Q: What is the target, and where does the binder sit on it?

A: It is a putative zinc ribbon domain-containing protein, possibly just one domain of it. The site combines helices and loops, with nonpolar side chains bordered by charged ones. All structures and binding changes here are computed predictions, not laboratory measurements.

Q: The target sequence is: MVQKTICQSCGTPIVSEEEFGTNADGSLNYEYCRKCFQNGKFTEPNITMEEMIKKVATEMIEIEKIPSKYAYKIAREYIPELKRWRSGPKS

The starting minibinder, 66 residues long, is: SEAALEAAWDEVMARPIGGMSESEFRRFVDRVLRRRFGPRLSPSLLREYMKRFMYVWRWERARAAQ

Modelled complex:
């Protein structure tokens, strides 16, 4: 695996320029992927962290064939640490 | 079988795998799968199961690096 950015919203690796999100001015956003962030805004602005955990875990189970208990364990441990979901250094 | 794969997952995930290098982790998973499946572990099954374990290792490795 080469040095690649992971999406700070869904954790998916971003491996090419077309997969990066876009800022309001049309430039690339290097923190979020295109599916999560377009035109300076999250594409699912009202999704909760718990809904994102389920979405990512479901993709692990159905696409990557990871057992459900480990898909959820990973998603529950990793998603809250991403920039979008992190209460961050303030807490 | 399902039971052997489930046991392999339980064994692998009981370890702090995010601290292992890629080669260490591959060798570990290879040993676990060969032990639990024995002659039932065809080369194609080994490749498929290894792919799944490596996918999980990348998540755990990335988290450990933060």

How do they meet?

A: On the binder's first helix, Trp9 lies against target Ile66, Pro67 and Tyr70, with binder Asp10 and Met13 also reaching that tyrosine. On its third helix, Trp59 nestles among target Gly11, Val56, Met60, Ile74 and Tyr78, flanked by binder Arg52, Tyr55, Val56, Glu60 and Arg63.

Q: Binder Tyr55 touches target Met60, Glu64 and Ile66; binder Val56 meets target Ile66 and Ile74; binder Arg63 meets target Glu77 and Tyr78. Would you expect Y55R, V56A and R63H together to loosen the hold?

A: No, the predicted hold tightens, and this candidate becomes the running best. Arg55 hydrogen-bonds to the backbone of target Glu64, Ala56 keeps target Ile66, and His63 keeps target Tyr78. Binder Trp59 trades its contact with target Tyr78 for a hydrogen bond to Glu64. These contacts don't reveal which substitution helps.

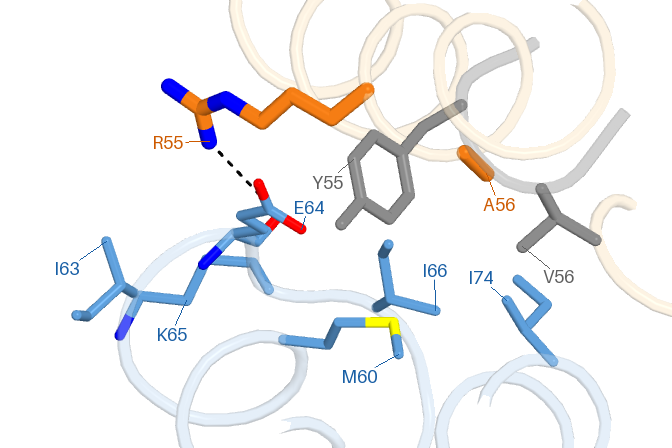
Y55R and V56A near target Met60, Glu64, Ile66 and Ile74, with old side chains gray, new ones orange and target residues blue. These views use one predicted model apiece and draw its polar contacts as dashes; the text goes by what most predictions agree on, which may be fewer bonds.

Q: Binder Gly19, in a loop, has no lasting target contact, and Ala56 touches target Ile66. Is G19H with A56V harmful or helpful to the complex?

A: Helpful, by the prediction, and both carry forward. His19 stays off the interface, while the restored Val56 reaches target Ile74 as well as Ile66. Fuller nonpolar packing is the likelier cause, even though binder Trp59 loses its new hydrogen bond and Arg58 eases away from target Pro13.

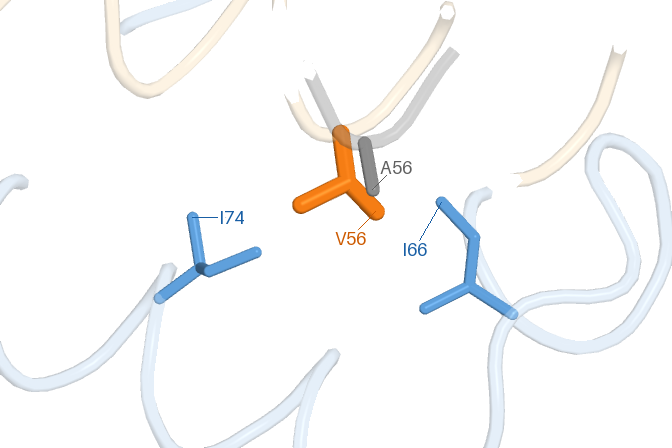
A56V beside target Ile66 and Ile74.

Q: Binder Asp10 forms a salt bridge with target Lys69 and a hydrogen bond with Tyr70. Binder Ala62 touches target Pro13. Binder His63 now meets target Ile6, Gly11 and Tyr78, hydrogen-bonding to the glycine's backbone. If we swap in D10I, A62D and H63L, does the binder hold on differently?

A: Yes, it is predicted to lose much of its hold. The pose shifts: Ile10 only grazes target Tyr70, Asp62 moves to target Tyr78, and Leu63 lies against target Glu77 and Tyr78. Neither isoleucine nor leucine can supply the old polar bonds, which probably contributes.

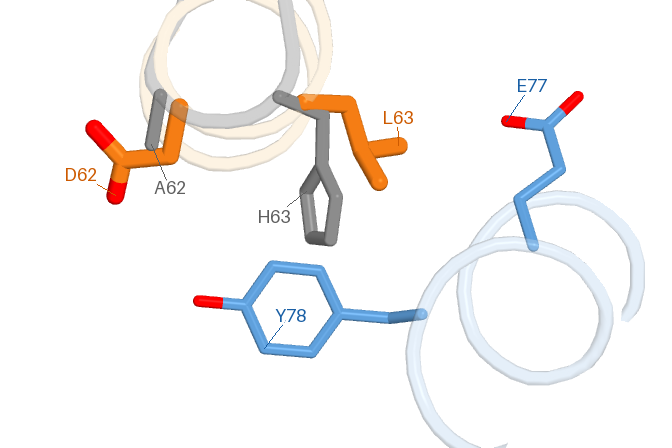
H63L and A62D near target Glu77 and Tyr78, with the old binder laid onto the new pose.

Q: Binder Arg52 rests against target Lys65. Does R52E improve binding, or is it a liability?

A: It's a predicted liability. Glu52 still touches that lysine but forms no salt bridge, despite the opposite charges. Binder Trp9 loses target Ile66, which may matter, though the local contacts offer little explanation.

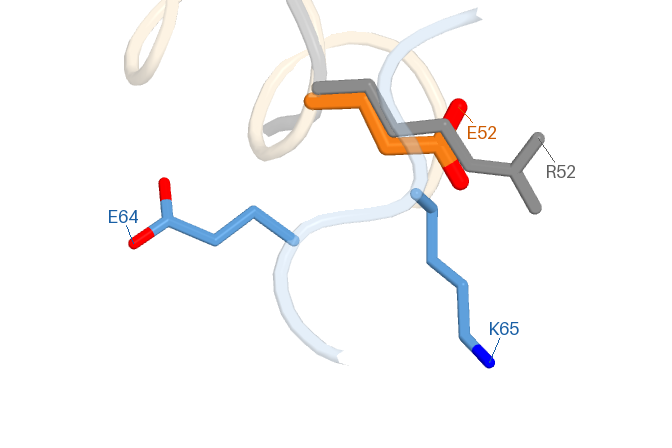
R52E beside target Glu64 and Lys65.

Q: Binder Trp9 covers target Ile66, Pro67 and Tyr70, while binder Arg58 just brushes target Pro13. Would you expect W9I with R58F to loosen the hold?

A: Yes, the modelled hold loosens greatly. No reliable bound arrangement emerges, so there are no new contacts to read. Losing the broad tryptophan ring is a plausible cause, but R58F may share the blame.

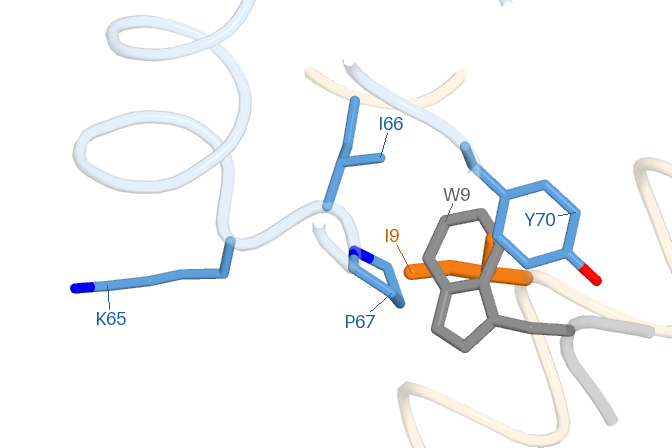
W9I with target Ile66, Pro67 and Tyr70.

Q: Binder Glu60 hydrogen-bonds to target Tyr78 and sits near the like-charged Glu77. Is E60W harmful or helpful alongside W9L and H63K, which replace the rings at target Tyr70 and Gly11?

A: Very harmful, in the prediction. Again the binder cannot be placed with confidence. Removing two rings from separate parts of the interface may be too much, though the three effects can't be separated.

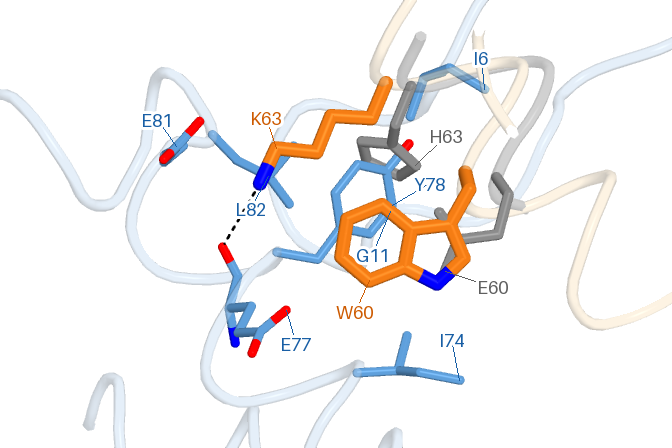
H63K and E60W with target Ile6, Gly11, Glu77 and Tyr78.

Q: Binder Ala62 sits against target Pro13. If we swap in A62I alone, does the hold change?

A: Yes, the predicted hold weakens. Ile62 reaches target Lys4 and Ile6 instead. Binder His63 loses target Gly11, hydrogen bond included, and binder Gln66 loses target Ile6. The branched side chain seems to crowd its neighbors out of place.

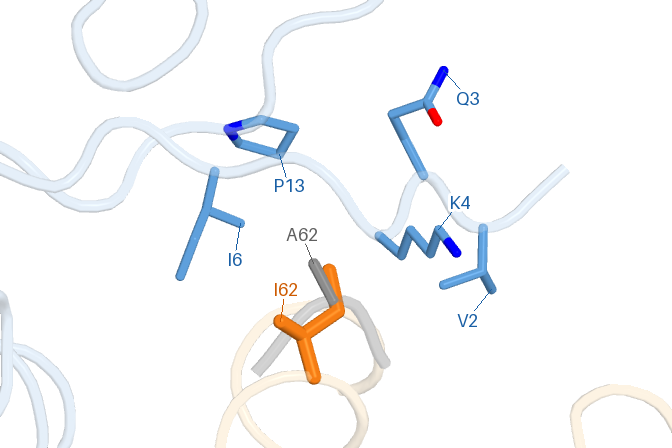
A62I among target Lys4, Ile6 and Pro13.

Q: Binder Met54 has no regular target partner, while Arg55 and His63 bond to the backbones of target Glu64 and Gly11. Does combining M54L, R55Y and H63R improve binding, or is it a liability?

A: It's a liability, as computed. Leu54 stays clear of the target, and Tyr55 meets target Met60, Glu64 and Ile66. Arg63 forms salt bridges with target Glu77 and Glu81 but abandons Ile6 and Gly11. The new charge pairs may not repay the loss of those loop contacts.

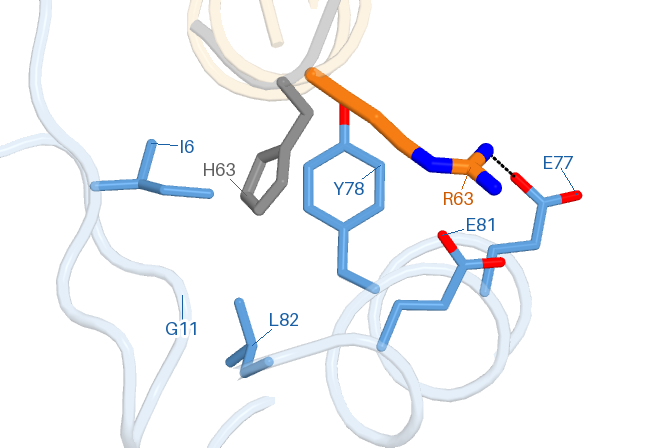
H63R among target Ile6, Gly11, Glu77, Tyr78 and Glu81.

Q: Binder Arg55 contacts only target Glu64. Would you expect R55Y by itself to loosen the hold?

A: No, it tightens the predicted hold, giving a new running best. Tyr55 gives up the backbone hydrogen bond but spreads across target Met60, Glu64 and Ile66, where an aromatic ring probably suits the largely nonpolar surface. That points to M54L or H63R as the previous candidate's problem.

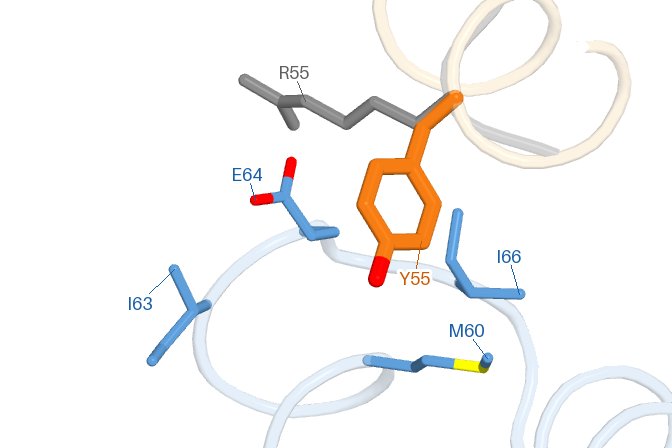
R55Y against target Met60, Glu64 and Ile66.

Q: Binder Arg52 touches target Lys65, and binder Ala62 touches target Pro13. Is R52W with A62P harmful or helpful?

A: Severely harmful to predicted binding. Trp52 meets target Glu64 and Lys65, but Pro62 makes no stable contact, and binder His63 loses target Ile6 and Gly11. Proline lacks the backbone hydrogen a helix uses, so it may distort this end of the third helix.

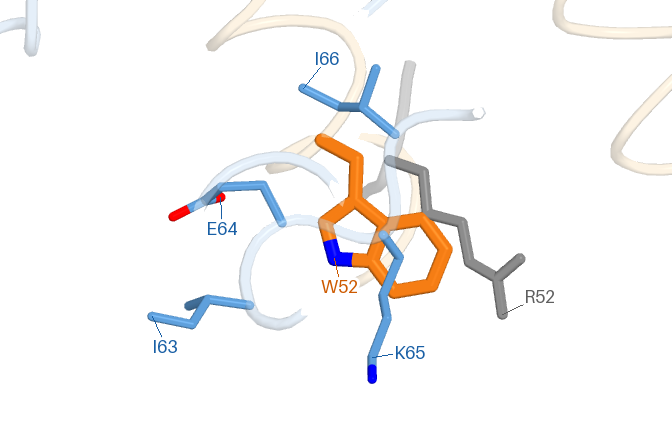
R52W beside target Glu64 and Lys65.

Q: Binder Val56 lies against target Ile66 and Ile74. With V56M swapped in, does the binder hold on any differently?

A: Not really; the predicted hold is about the same, so valine stays. Met56 touches the same two isoleucines, suggesting that either nonpolar side chain covers them adequately.

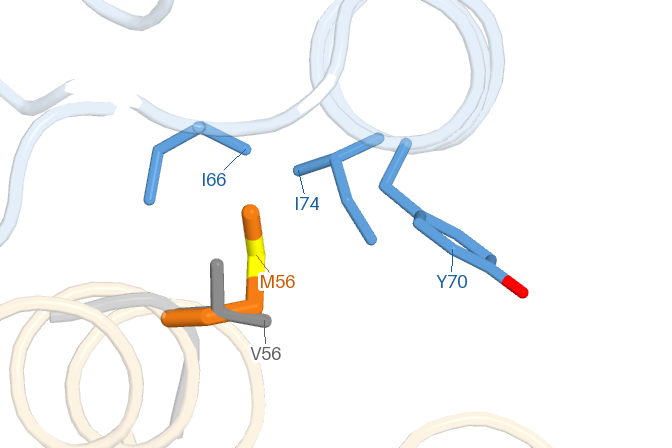
V56M near target Ile66, Tyr70 and Ile74.

Q: Binder Glu6 and Phe28 lack lasting target contacts, while His63 meets target Ile6, Gly11 and Tyr78. Do E6Q, F28L and H63R improve binding, or are they a liability?

A: They are a large predicted liability. Gln6 skims target Pro67 and Tyr70, binder Leu28 remains away from the interface, and Arg63 retains only target Tyr78. The lost histidine contacts are the visible suspect, although F28L could affect the binder's own fold.

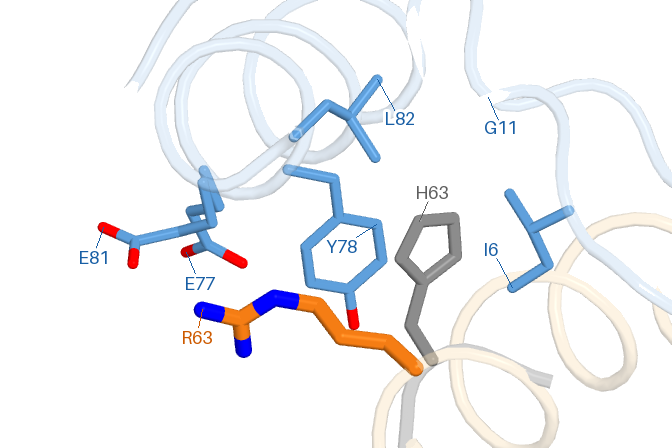
H63R with target Ile6, Gly11 and Tyr78.

Q: Gln66, at the binder's tip, touches target Ile6. Would you expect Q66L to loosen the hold?

A: No, the modelled hold is essentially unchanged, and glutamine is kept. Leu66 touches the same isoleucine, so a greasier side chain apparently adds little here.

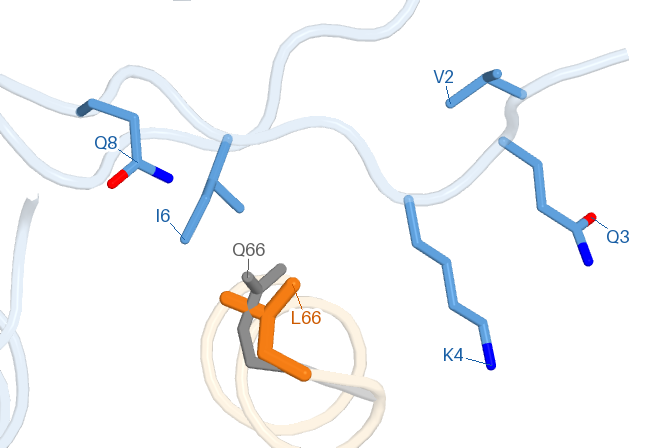
Q66L near target Lys4, Ile6 and Gln8.

Q: Binder Trp59 sits between the target's loop residues Gly11, Thr12 and Pro13 and its helical residues Val56, Met60, Ile74 and Tyr78. Is W59V harmful or helpful?

A: Harmful, according to the prediction. Val59 reaches only target Pro13. Valine is nonpolar too, but it is presumably too short to fill the pocket that the double ring spans.

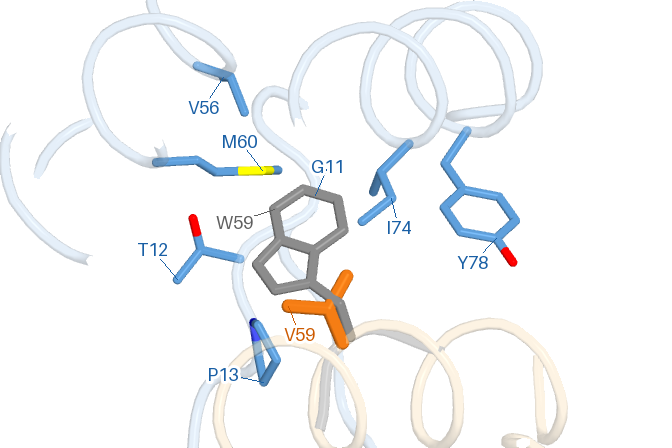
W59V among target Gly11, Pro13, Val56, Met60, Ile74 and Tyr78.

Q: Binder Trp59 fills that pocket, His63 bonds to target Gly11, and Gln66 touches target Ile6. If we swap in W59Q, H63F and Q66W, is the hold any different?

A: Yes, the predicted hold drops sharply. Gln59 hydrogen-bonds to the backbone of target Gly11 and touches Pro13 and Tyr78, but leaves much of the pocket vacant. Phe63 keeps target Ile6 and Tyr78 without histidine's hydrogen bond. Trp66 spreads over target Ile6, Gln8, Glu81 and Leu82, yet added contact at the edge seems unable to offset those losses.

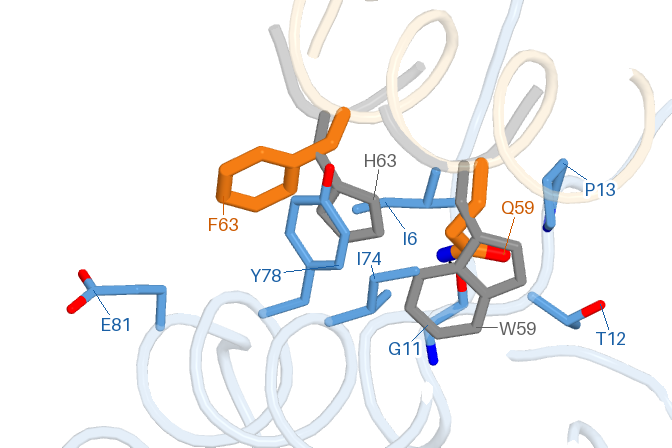
W59Q and H63F with target Ile6, Gly11, Pro13 and Tyr78.

Q: Binder Trp9 lies across target Ile66, Pro67 and Tyr70. Does W9V alone improve binding, or is it a liability?

A: It's a major liability in the prediction. Val9 retains only target Tyr70. This candidate isolates position 9, and it suggests that a broad side chain is needed to cover the patch, consistent with the candidates carrying isoleucine or leucine there.

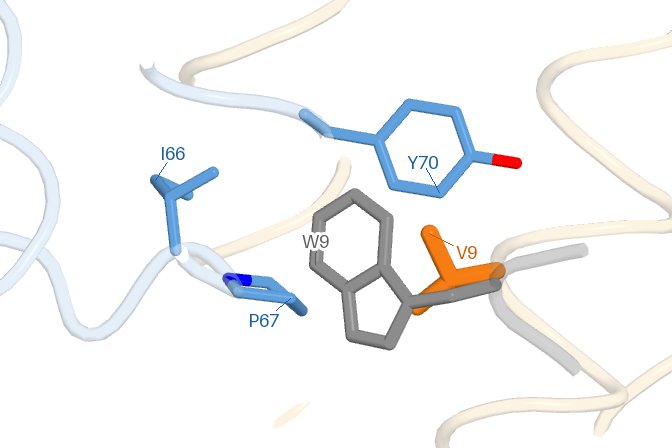
W9V against target Ile66, Pro67 and Tyr70.

Q: Binder Gln66 still rests on target Ile6. Would you expect Q66H to loosen the hold?

A: No, the computed hold is about the same, and the running best stands. His66 has no persistent target contact, which suggests that this terminal contact is dispensable.

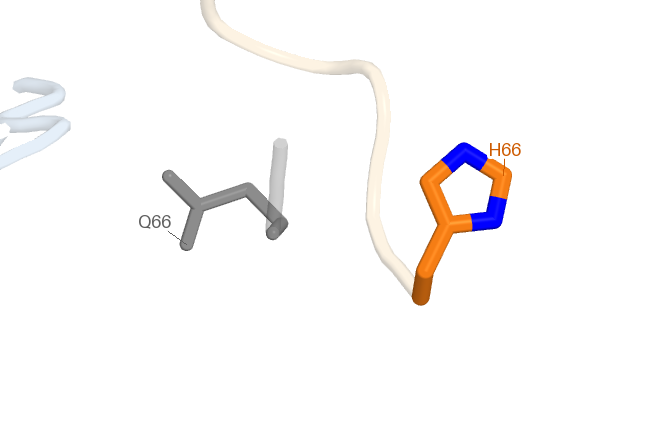
Q66H, with the old binder laid onto the new pose and no target residue close enough to draw.

Q: Binder Tyr55 covers target Met60, Glu64 and Ile66, and binder Glu60 bonds to target Tyr78 near Glu77. Is Y55W with E60Q harmful or helpful?

A: Harmful, as modelled. Trp55 keeps the same partners and adds a hydrogen bond to target Glu64. Gln60 keeps its bond to target Tyr78 while removing the like-charge pairing. Both look reasonable, so the contacts don't explain the decline.

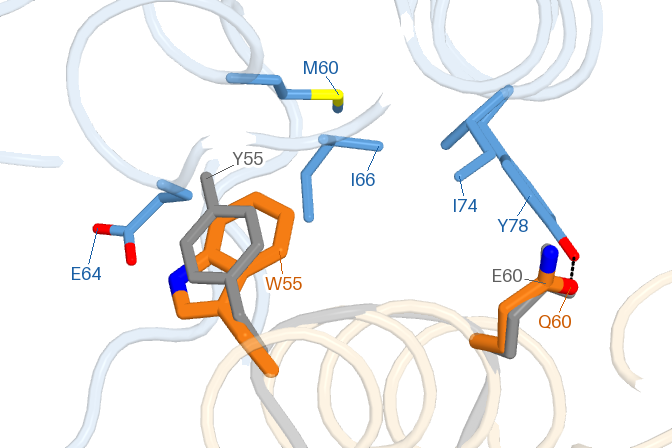
Y55W and E60Q with target Met60, Glu64, Ile66 and Tyr78.

Q: Binder Ala3 is off the interface, Trp9 covers target Ile66, Pro67 and Tyr70, and binder His63 meets target Ile6, Gly11 and Tyr78. Do A3E, W9F and H63R improve binding, or are they a liability?

A: They are a serious predicted liability. Glu3 finds no partner, Phe9 misses target Ile66, and Arg63 keeps only target Tyr78. Binder Arg52 gains a hydrogen bond to the backbone of target Lys65, but reduced coverage at positions 9 and 63 probably outweighs it.

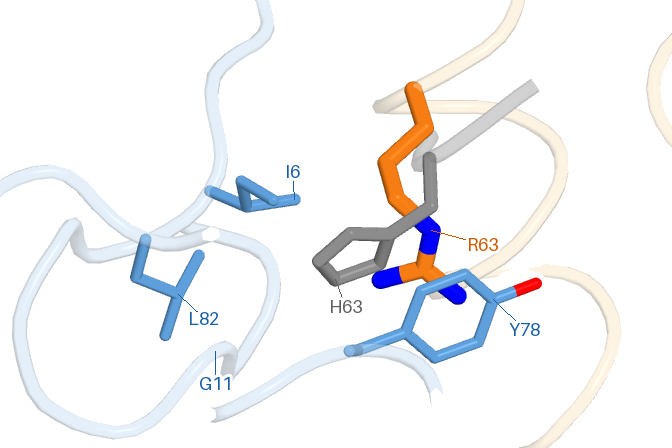
H63R near target Ile6, Gly11, Tyr78 and Leu82.

Q: Which candidate is best overall?

A: The one produced by R55Y alone: SEAALEAAWDEVMARPIGHMSESEFRRFVDRVLRRRFGPRLSPSLLREYMKRFMYVWRWERAHAAQ

Its predicted binding is far better than the starting design's, and its interface is modelled with confidence. Positions 55 and 56 are back to their original residues, leaving only G19H and R63H. Since His19 has no lasting target contact, His63 is the likelier source of the gain, though neither substitution appears alone.

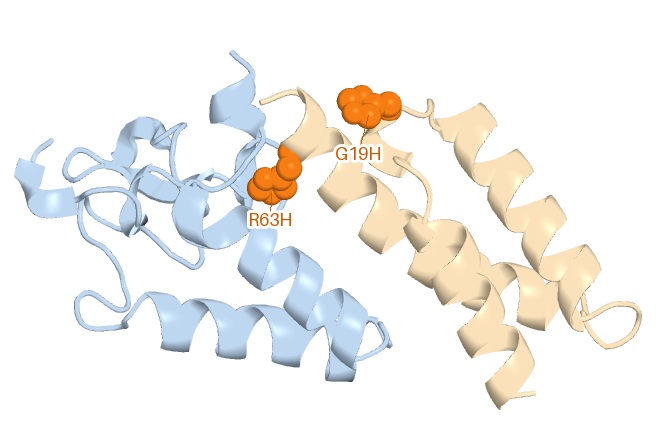
The whole final complex, with the target pale blue, the binder pale orange and side chains that differ from the start as orange spheres.

Q: What does this target want from a binder?

A: The predictions favor large aromatic anchors: Trp9 across target Ile66, Pro67 and Tyr70, and binder Trp59 in the pocket between the target's loop and helices. They prefer tyrosine to arginine at binder position 55 and accept valine or methionine at 56, against the target's isoleucines. At 63 they appear to favor histidine, which can both rest on target Tyr78 and hydrogen-bond to the Gly11 backbone, with a small alanine at 62 leaving it room.

They disfavor shrinking either tryptophan, or placing glutamate at 52 or isoleucine at 62. Every candidate replacing His63 also fares worse, as do those replacing Asp10 or Glu60 or putting proline at 62, although each carries other substitutions. Binder position 66 tolerates leucine or histidine, with no predicted gain from either.